Antibody Fv design against a DUF6189 family protein from Actinomycetes

Target sequence: MEIRELAELTGRVIDRVVPRLEARGSAARYAESIRGANRAGEWQIALESLVGVLADEGIAVTADDHRDLTRLFDHFARSRSADVRSRAELGRSDLDKVVVS

Starting Fv, numbered sequentially along each chain: VH: DVQLQESGPSLVKPSQTLSLTCSVTGDSITIGWWSWIRKFPGNRLEYMGYVNYNGDTVYNPSLKSRISITRDTSKNQYYLDLNSVTTEDTATYYCANLADGYWGQGTLVTVSA VL: DIVLTQSPATLSVTPGNSVSLSCRASQSIRQFLHWYQQKSHESPRLLIKYASKLASGIPSRFRGRGRGTRFRLSINSVETEDFGMYFCQQNHSLRRTFGGGTKLEIK

Backbone model:
């Protein structure tokens, strides 16, 4: 996945999914942090935070969003950096817990 | 294996700019997060900031008007500039890749008239 | 910014006994917490990554636990080489932060 595609897909997923956090009082406080990380080019941090909140709060996503998130974490799992790969493993574990509706 | 080595002056006068270099071997600074950390006398660690795989930077808010972290990917080096130093900036400065546990040996920088 | 609060500030222990160090985050950082040891005149050494994963070369007497806002580092049967400073560090947010540290010293 090229860097431009990574940035664009991340932005689209965040735009579609973060509103679900904003609709939940207990999760709404994380929305700006996630959007801020995305704007700063910290896409992995933004996505890890997103799936973590989704899993912890039981917030469902669509099958298409779950598929896009899977593609993004698969991209990070192929990184040459051991740190990036290890974080991707943890994020994928959280994503597996996210409810699909 | 990955090695990080700090270099730069050990003594800087107040109001000057502290400039340090981190030379990295065994891995590319275009992968991951590359940090500067300092340890004050009294063993407190302060995270100063990073430059990441995209070349983006994030700085500790307490330093953001004085700090600049840059890199040269062709030399596989990254740099710290800390402007307008005072004696309170006396510390041991480390470069590090924190998540993978790679640290330089540290360099003591004393700020003194 | 995410504040990490470590307690106690100092912990005195006789070698052979076990200890537990605490780190509390001001908001959820999930498992993105790491533990470092720093002995006098040495660089920090990574002990535990991602709350519970033992770093390469670290003895199994070190164990990390926690998720969310509360984390602990346990050292079973403290050895003399274990004395020094222990720091927690988070990389959940853009701006990484360290805890204030716990000094482990001989009783």
């Amino acid at each position: 996945m090229e860097i431009r595609e990574l940035a664009e897909l991340t932005g689209r997923v965040i735009d579609r999914v973060v509103p679900r956090l904003e609709a939940r009082g207990s999760a709404a406080r994380y929305a700006e942090s996630i959007r801020g990380a995305n704007r700063a080019g910290e896409w992995q941090i933004a996505l890890e935070s997103l799936v973590g909140v989704l899993a912890d709060e039981g917030i469902a996503v669509t099958a298409d969003d779950h598929r896009d998130l899977t593609r993004l974490f698969d991209h990070f799992a192929r990184s040459r950096s051991a740190d990036v790969r290890s974080r991707a493993e943890l994020g994928r574990s959280d994503l597996d817990k996210v409810v699909v509706s | 294996d990955v090695q990080l080595q700090e270099s730069g002056p050990s003594l800087v006068k107040p109001s000057q700019t502290l400039s340090l270099t981190c030379s990295v071997t065994g891995d590319s600074i275009t992968i991951g997060w590359w940090s500067w950390i300092r340890k004050f006398p009294g063993n407190r660690l302060e995270y100063m900031g990073y430059v990441n795989y995209n070349g983006d930077t994030v700085y500790n808010p307490s330093l953001k008007s004085r700090i600049s972290i840059t890199r040269d990917t062709s030399k596989n080096q990254y740099y710290l500039d800390l402007n307008s130093v005072t004696t309170e900036d006396t510390a041991t400065y480390y470069c590090a890749n924190l998540a993978d546990g790679y640290w330089g040996q540290g360099t003591l920088v004393t700020v003194s008239a | 910014d995410i504040v990490l609060t470590q307690s106690p500030a100092t912990l005195s222990v006789t070698p052979g006994n076990s200890v537990s160090l605490s780190c509390r985050a001001s908001q959820s950082i999930r498992q993105f917490l790491h533990w470092y040891q720093q002995k006098s005149h040495e660089s920090p050494r990574l002990l535990i990554k991602y709350a519970s994963k033992l770093a390469s070369g670290i003895p199994s007497r070190f164990r990390g636990r926690g998720r969310g806002t509360r984390f602990r580092l346990s050292i079973n049967s403290v050895e003399t080489e274990d004395f020094g400073m222990y720091f927690c560090q988070q990389n959940h947010s853009l701006r990484r932060t360290f805890g204030g540290g716990t000094k482990l010293e001989i009783k």

Nothing was measured in a lab; every structure and outcome here was computed.

Round 1 modified the binder through heavy-chain Y50R and A99S, and its predicted affinity fell. Tyr50 in CDR-H2 had hydrogen-bonded to and rested against the target's loop residue Glu42, while Ala99 in CDR-H3 had touched target Asp83. Arginine might seem a natural partner for glutamate, but the variant could not be placed reliably. The starting design remained the reference.

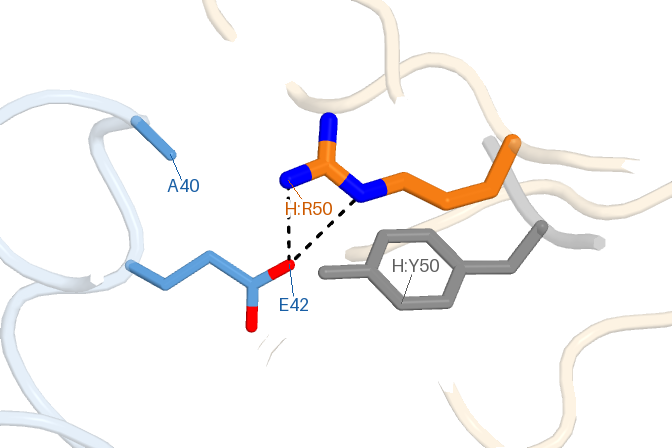
Heavy-chain Y50R near target Ala40 and Glu42, with the old side chain gray, the new one orange and target residues blue. In every panel, a dashed line is a polar contact in that particular model; the description keeps to bonds found in a majority of the models.

Given heavy-chain N54W and light-chain S93G, round 2 was expected to surpass the reference in binding. In CDR-H2, Asn54 had touched only target Trp43; tryptophan also reached Ile3 and Leu6 and hydrogen-bonded to the Gly41 backbone. Covering that hydrophobic patch probably helped, though Gly93 in CDR-L3 arrived too, grazing target Ile45 as light-chain Leu94 gained contact with Ala40. Both mutations were kept.

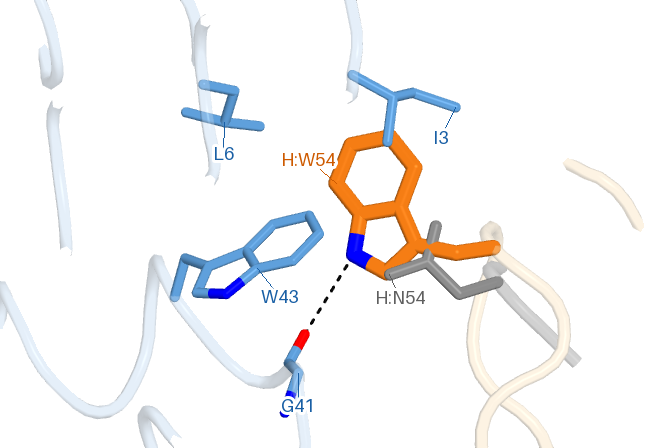
Heavy-chain N54W with target Ile3, Leu6, Gly41 and Trp43.

In round 3, heavy-chain Y53S with light-chain K53R, N91D and H92Y made the modelled binder stick more tightly. Asp91 in CDR-L3 turned hydrogen bonding with target Arg87 into a salt bridge. Arg53 in CDR-L2 paired with target Glu89 and lay against Leu90, where lysine had made no steady contact in the reference. Tyr92 brushed target Ser49 and Val53, and heavy-chain Ser53 gave up only faint contacts. Charge pairing plausibly contributed, and all four were carried forward.

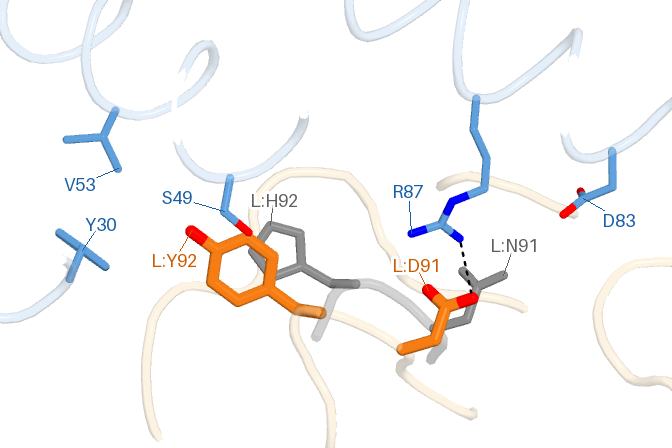
Light-chain N91D and H92Y with target Tyr30, Ser49, Val53, Asp83 and Arg87.

After light-chain R30Y and G93Y in round 4, computed binding moved sharply downward. Arg30 in CDR-L1 had formed salt bridges with target Asp56 and Asp94 and a hydrogen bond to the Gly52 backbone. Tyrosine cannot supply that charge, and a ring at 93 may have added crowding, but no dependable pose emerged. Both were dropped.

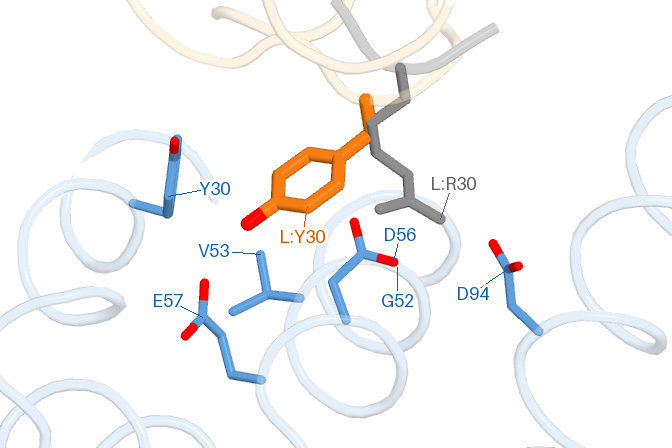
Light-chain R30Y near target Gly52, Asp56 and Asp94.

For round 5, the prediction was that heavy-chain A99I and light-chain D91N greatly weakened binding. Reverting to Asn91 reduced the salt bridge with target Arg87 to a hydrogen bond. Ile99 still touched target Asp83, putting more hydrocarbon beside a carboxylate. Either could have been costly, and the reference stood.

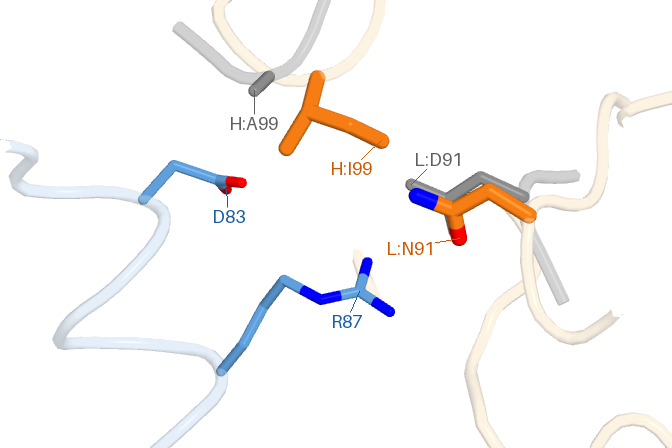
Light-chain D91N and heavy-chain A99I with target Asp83 and Arg87.

Round 6 introduced light-chain Q31K and Y50F, and predicted affinity rose. Phe50 in CDR-L2 gave up tyrosine's hydrogen bond to target Asp83 but lay along the helix at Ser86, Arg87 and Leu90, suggesting that the ring mattered more than the hydroxyl. Lys31, like the glutamine before it, only skimmed target Leu90. The contacts did not clearly explain the gain, but this became the reference.

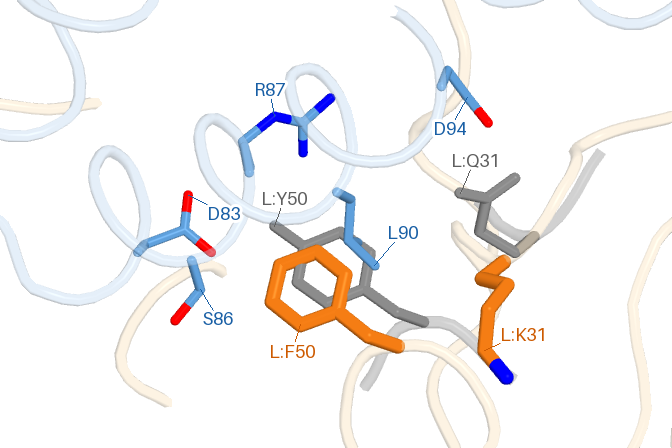
Light-chain Y50F and Q31K with target Asp83, Ser86, Arg87, Leu90 and Asp94.

With heavy-chain Y50E and light-chain R53H, D91E and G93P, round 7 was expected to fall far short of the reference. The mutations put an acid where tyrosine had met target Glu42, removed the arginine that bonded to Ser86 and Glu89, lengthened Arg87's partner and stiffened CDR-L3. With no trustworthy pose, the cause stayed open, and none was retained.

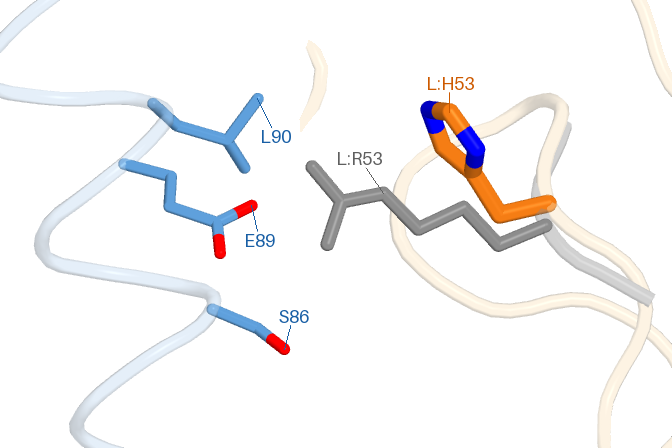
Light-chain R53H, laid onto the earlier design's pose, near target Ser86, Glu89 and Leu90.

Heavy-chain W33I, alone in round 8, made the modelled binder hold on much less tightly. Trp33 in CDR-H1 had hydrogen-bonded to target Glu42 and packed against Val84; isoleucine made no lasting contact. The indole apparently provided both a donor and the reach to span two parts of the target. Tryptophan stayed.

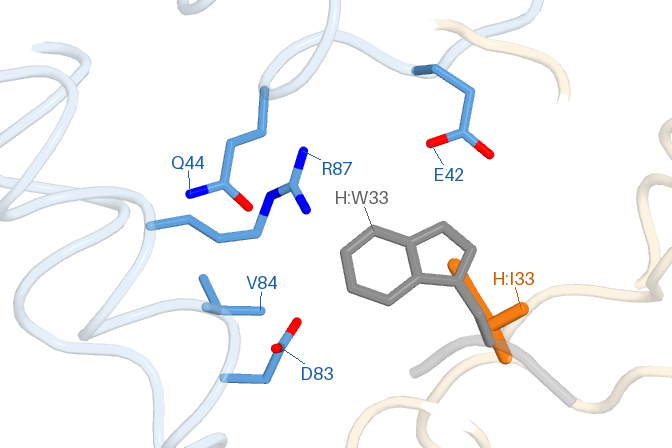
Heavy-chain W33I with target Glu42, Gln44, Asp83, Val84 and Arg87.

Following light-chain I29V and S52D in round 9, computed binding moved upward. Neither position, in CDR-L1 and CDR-L2 respectively, steadily touched the target before or after, so contacts offered no explanation. An indirect effect on loop shape was possible. Both joined the reference.

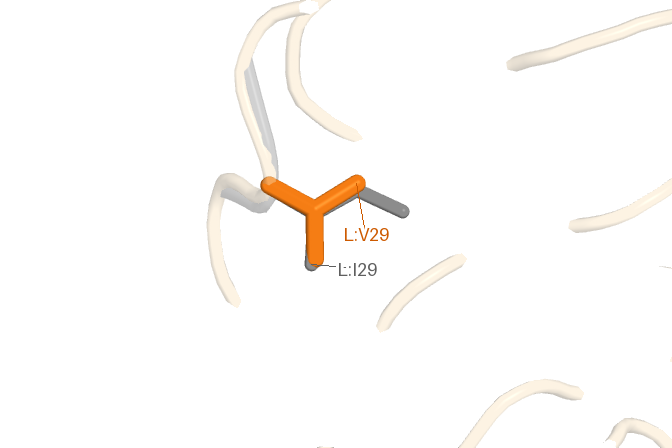
Light-chain I29V, with no target residue close enough to draw.

The forecast for round 10 was that heavy-chain D100Q and light-chain R30Y weakened binding severely. Asp100 in CDR-H3 had only grazed target Asp83, whereas Arg30 had again bridged Asp56 and Asp94. The pose was unreliable and the pair was discarded. This second setback with R30Y pointed toward the lost positive charge, although that mutation was never tested alone.

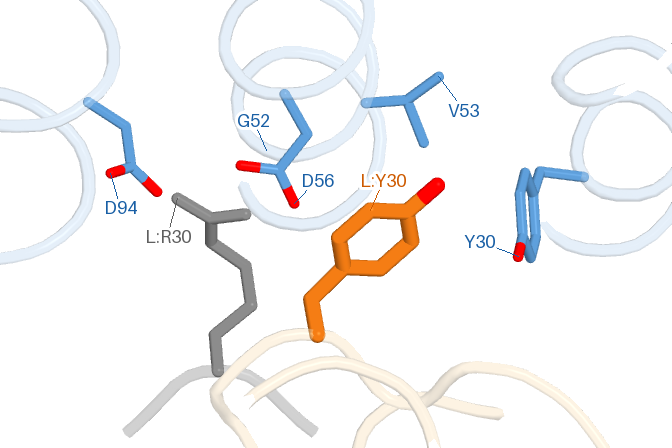
Light-chain R30Y near target Tyr30, Gly52, Val53, Asp56 and Asp94.

Round 11 changed the binder through light-chain Y92L alone, and predicted affinity dropped steeply. Tyr92 had by now settled against target Ser49, which leucine hardly reached, and light-chain Lys31 lost its contact with Leu90. The broad ring seemed to fit this helix surface better than a branched chain, and it was retained.

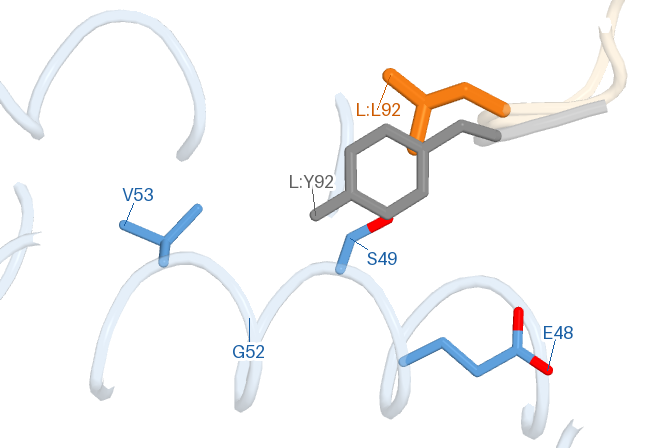
Light-chain Y92L with target Glu48, Ser49, Gly52 and Val53.

Given heavy-chain Y50F and light-chain D91E, round 12 was expected to bind far more weakly than the reference. Phe50 still packed against target Glu42 but could not hydrogen-bond to it. Glu91 kept the salt bridge to target Arg87, yet lost the backbone hydrogen bond and sat near the like-charged Asp83. Either a missing donor or an overlong acid could account for this, and neither mutation was kept.

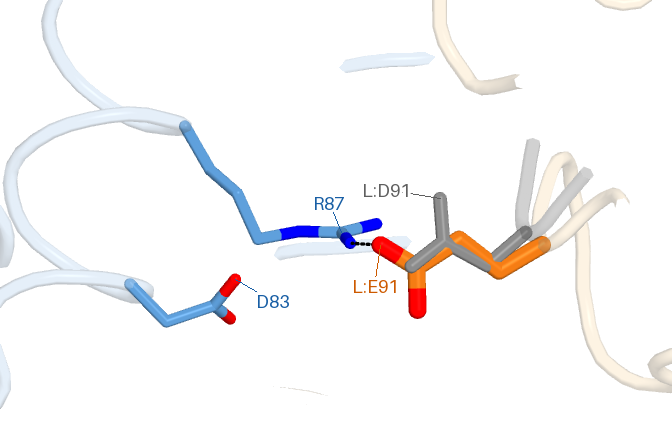
Light-chain D91E with target Asp83 and Arg87.

In round 13, light-chain R53L and D91F left the modelled binder much less tightly attached. Hydrophobic side chains replaced the partners of target Glu89 and Arg87, presumably sacrificing both salt bridges, though the complex was too uncertain to inspect. The reference was unchanged.

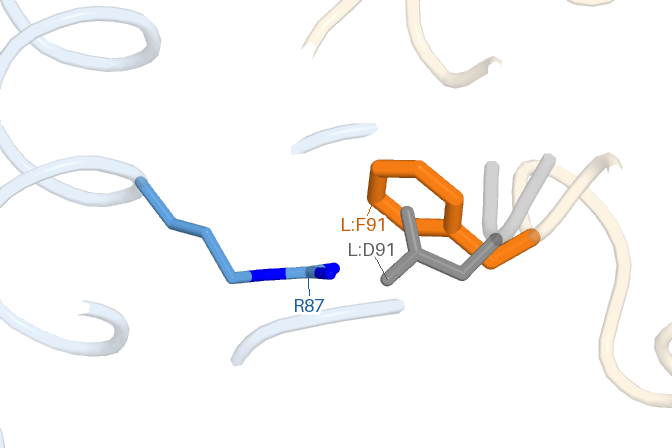
Light-chain D91F near target Arg87.

With light-chain F50R and R53H in round 14, computed binding went far downward. Arg50 gained a salt bridge to target Asp83 and a hydrogen bond to Ser86 but no longer lay against Arg87, while His53 lost the links to Ser86 and Glu89. The new ion pair apparently could not repay those losses, and both were set aside.

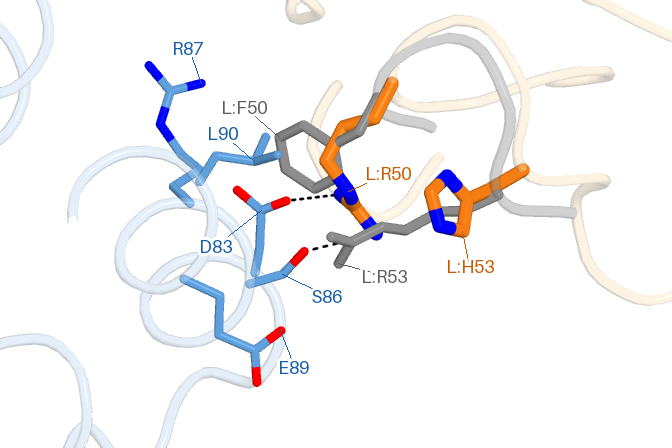
Light-chain F50R and R53H with target Asp83, Ser86, Arg87, Glu89 and Leu90.

The prediction in round 15 was that heavy-chain Y50H strengthened binding. Histidine preserved the hydrogen bond to target Glu42 without tyrosine's packing. Meanwhile heavy-chain Asn52 gained a hydrogen bond to the Gly41 backbone, Val58 met Glu42, and Ile31 regained contact with Arg80. A smaller donor ring may have let CDR-H2 settle closer to the target loop. His50 was carried forward.

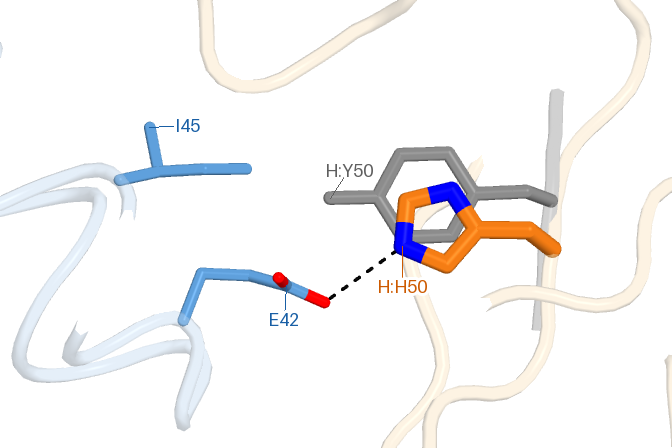
Heavy-chain Y50H with target Glu42 and Ile45.

Round 16 brought heavy-chain I31A and light-chain F50I, and predicted affinity fell markedly. Ile31 in CDR-H1 had packed against the target loop at Arg80 and Ser81, which alanine only brushed. Ile50 kept target Leu90 but lost Ser86 and Arg87, and the light-chain framework's Lys49 lost its salt bridge to Asp83. Reduced coverage was a likely cause, and the reference held.

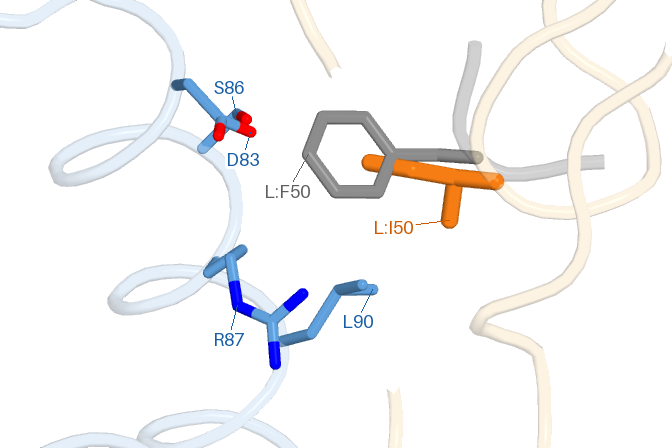
Light-chain F50I with target Asp83, Ser86, Arg87 and Leu90.

Carrying light-chain F50L and G93A, the round 17 variant was expected to trail the reference by a wide margin. Leu50 reached target Ser86 and Leu90 but, like arginine and isoleucine there, missed Arg87, whose side chain may prefer a flat ring. Ala93 grazed target Ile45 just as glycine had, though a backbone effect could not be excluded. Neither was adopted.

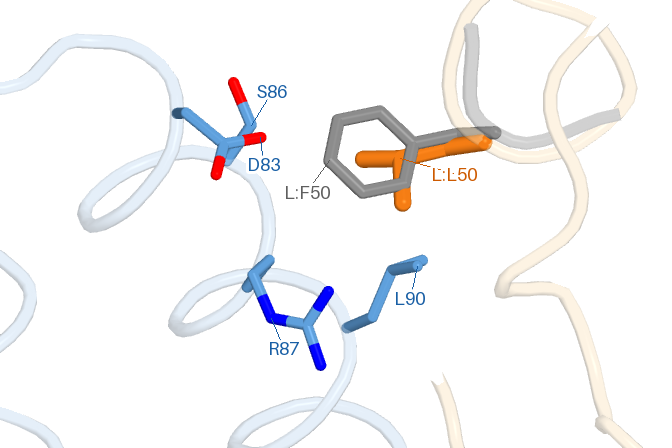
Light-chain F50L with target Asp83, Ser86, Arg87 and Leu90.

In round 18, heavy-chain W54F and light-chain G93L made the modelled binder grip much more loosely. Phe54 retained target Ile3 and Trp43 but fell short of Leu6, while Leu93 made only glancing contacts with Ser33, Ile45 and Ser49. Thinner hydrophobic coverage or the loss of glycine's flexibility could have been responsible, and both were dropped.

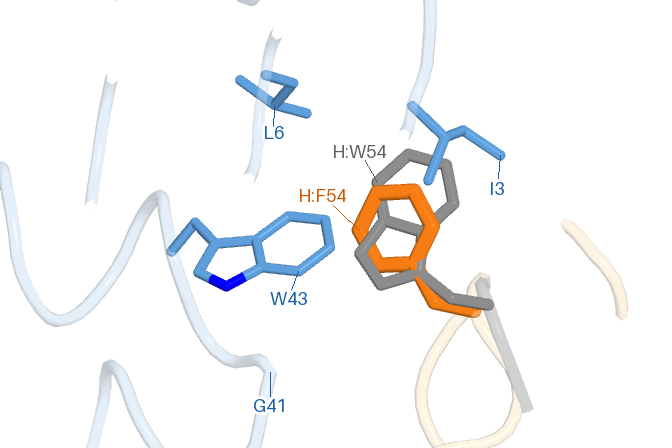
Heavy-chain W54F with target Ile3, Leu6, Gly41 and Trp43.

The best design overall came from round 15, with a confidently modelled interface and far better predicted binding than the start. It carried heavy-chain Y50H, Y53S and N54W, and light-chain I29V, Q31K, Y50F, S52D, K53R, N91D, H92Y and S93G.

Final sequence: VH: DVQLQESGPSLVKPSQTLSLTCSVTGDSITIGWWSWIRKFPGNRLEYMGHVNSWGDTVYNPSLKSRISITRDTSKNQYYLDLNSVTTEDTATYYCANLADGYWGQGTLVTVSA VL: DIVLTQSPATLSVTPGNSVSLSCRASQSVRKFLHWYQQKSHESPRLLIKFADRLASGIPSRFRGRGRGTRFRLSINSVETEDFGMYFCQQDYGLRRTFGGGTKLEIK

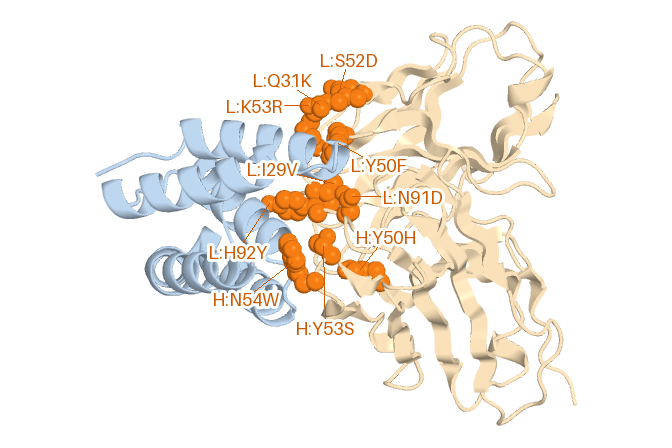
The final complex, with the target pale blue, the binder pale orange and side chains that differ from the start as orange spheres.

On the heavy chain, the predictions favored hydrogen-bond donors around target Glu42: Trp33, Asn52 and a compact His50. They also favored a large aromatic, Trp54, over target Ile3, Leu6 and Trp43, and Ile31 against the Arg80 loop. On the light chain, they favored matched charges, with Arg30 at target Asp56 and Asp94, Arg53 at Glu89, and the short Asp91 at Arg87. Flat rings suited the helix faces, Phe50 along Ser86, Arg87 and Leu90, and Tyr92 at Ser49, while glycine was the safest choice at 93.

The predictions argued against swapping these rings for aliphatic side chains, removing the salt-bridge partners, enlarging light-chain 93, or putting arginine, glutamate or phenylalanine at heavy-chain 50. Only heavy-chain W33I and Y50H and light-chain Y92L were tested singly, so the other preferences rested on combined mutations and were less certain.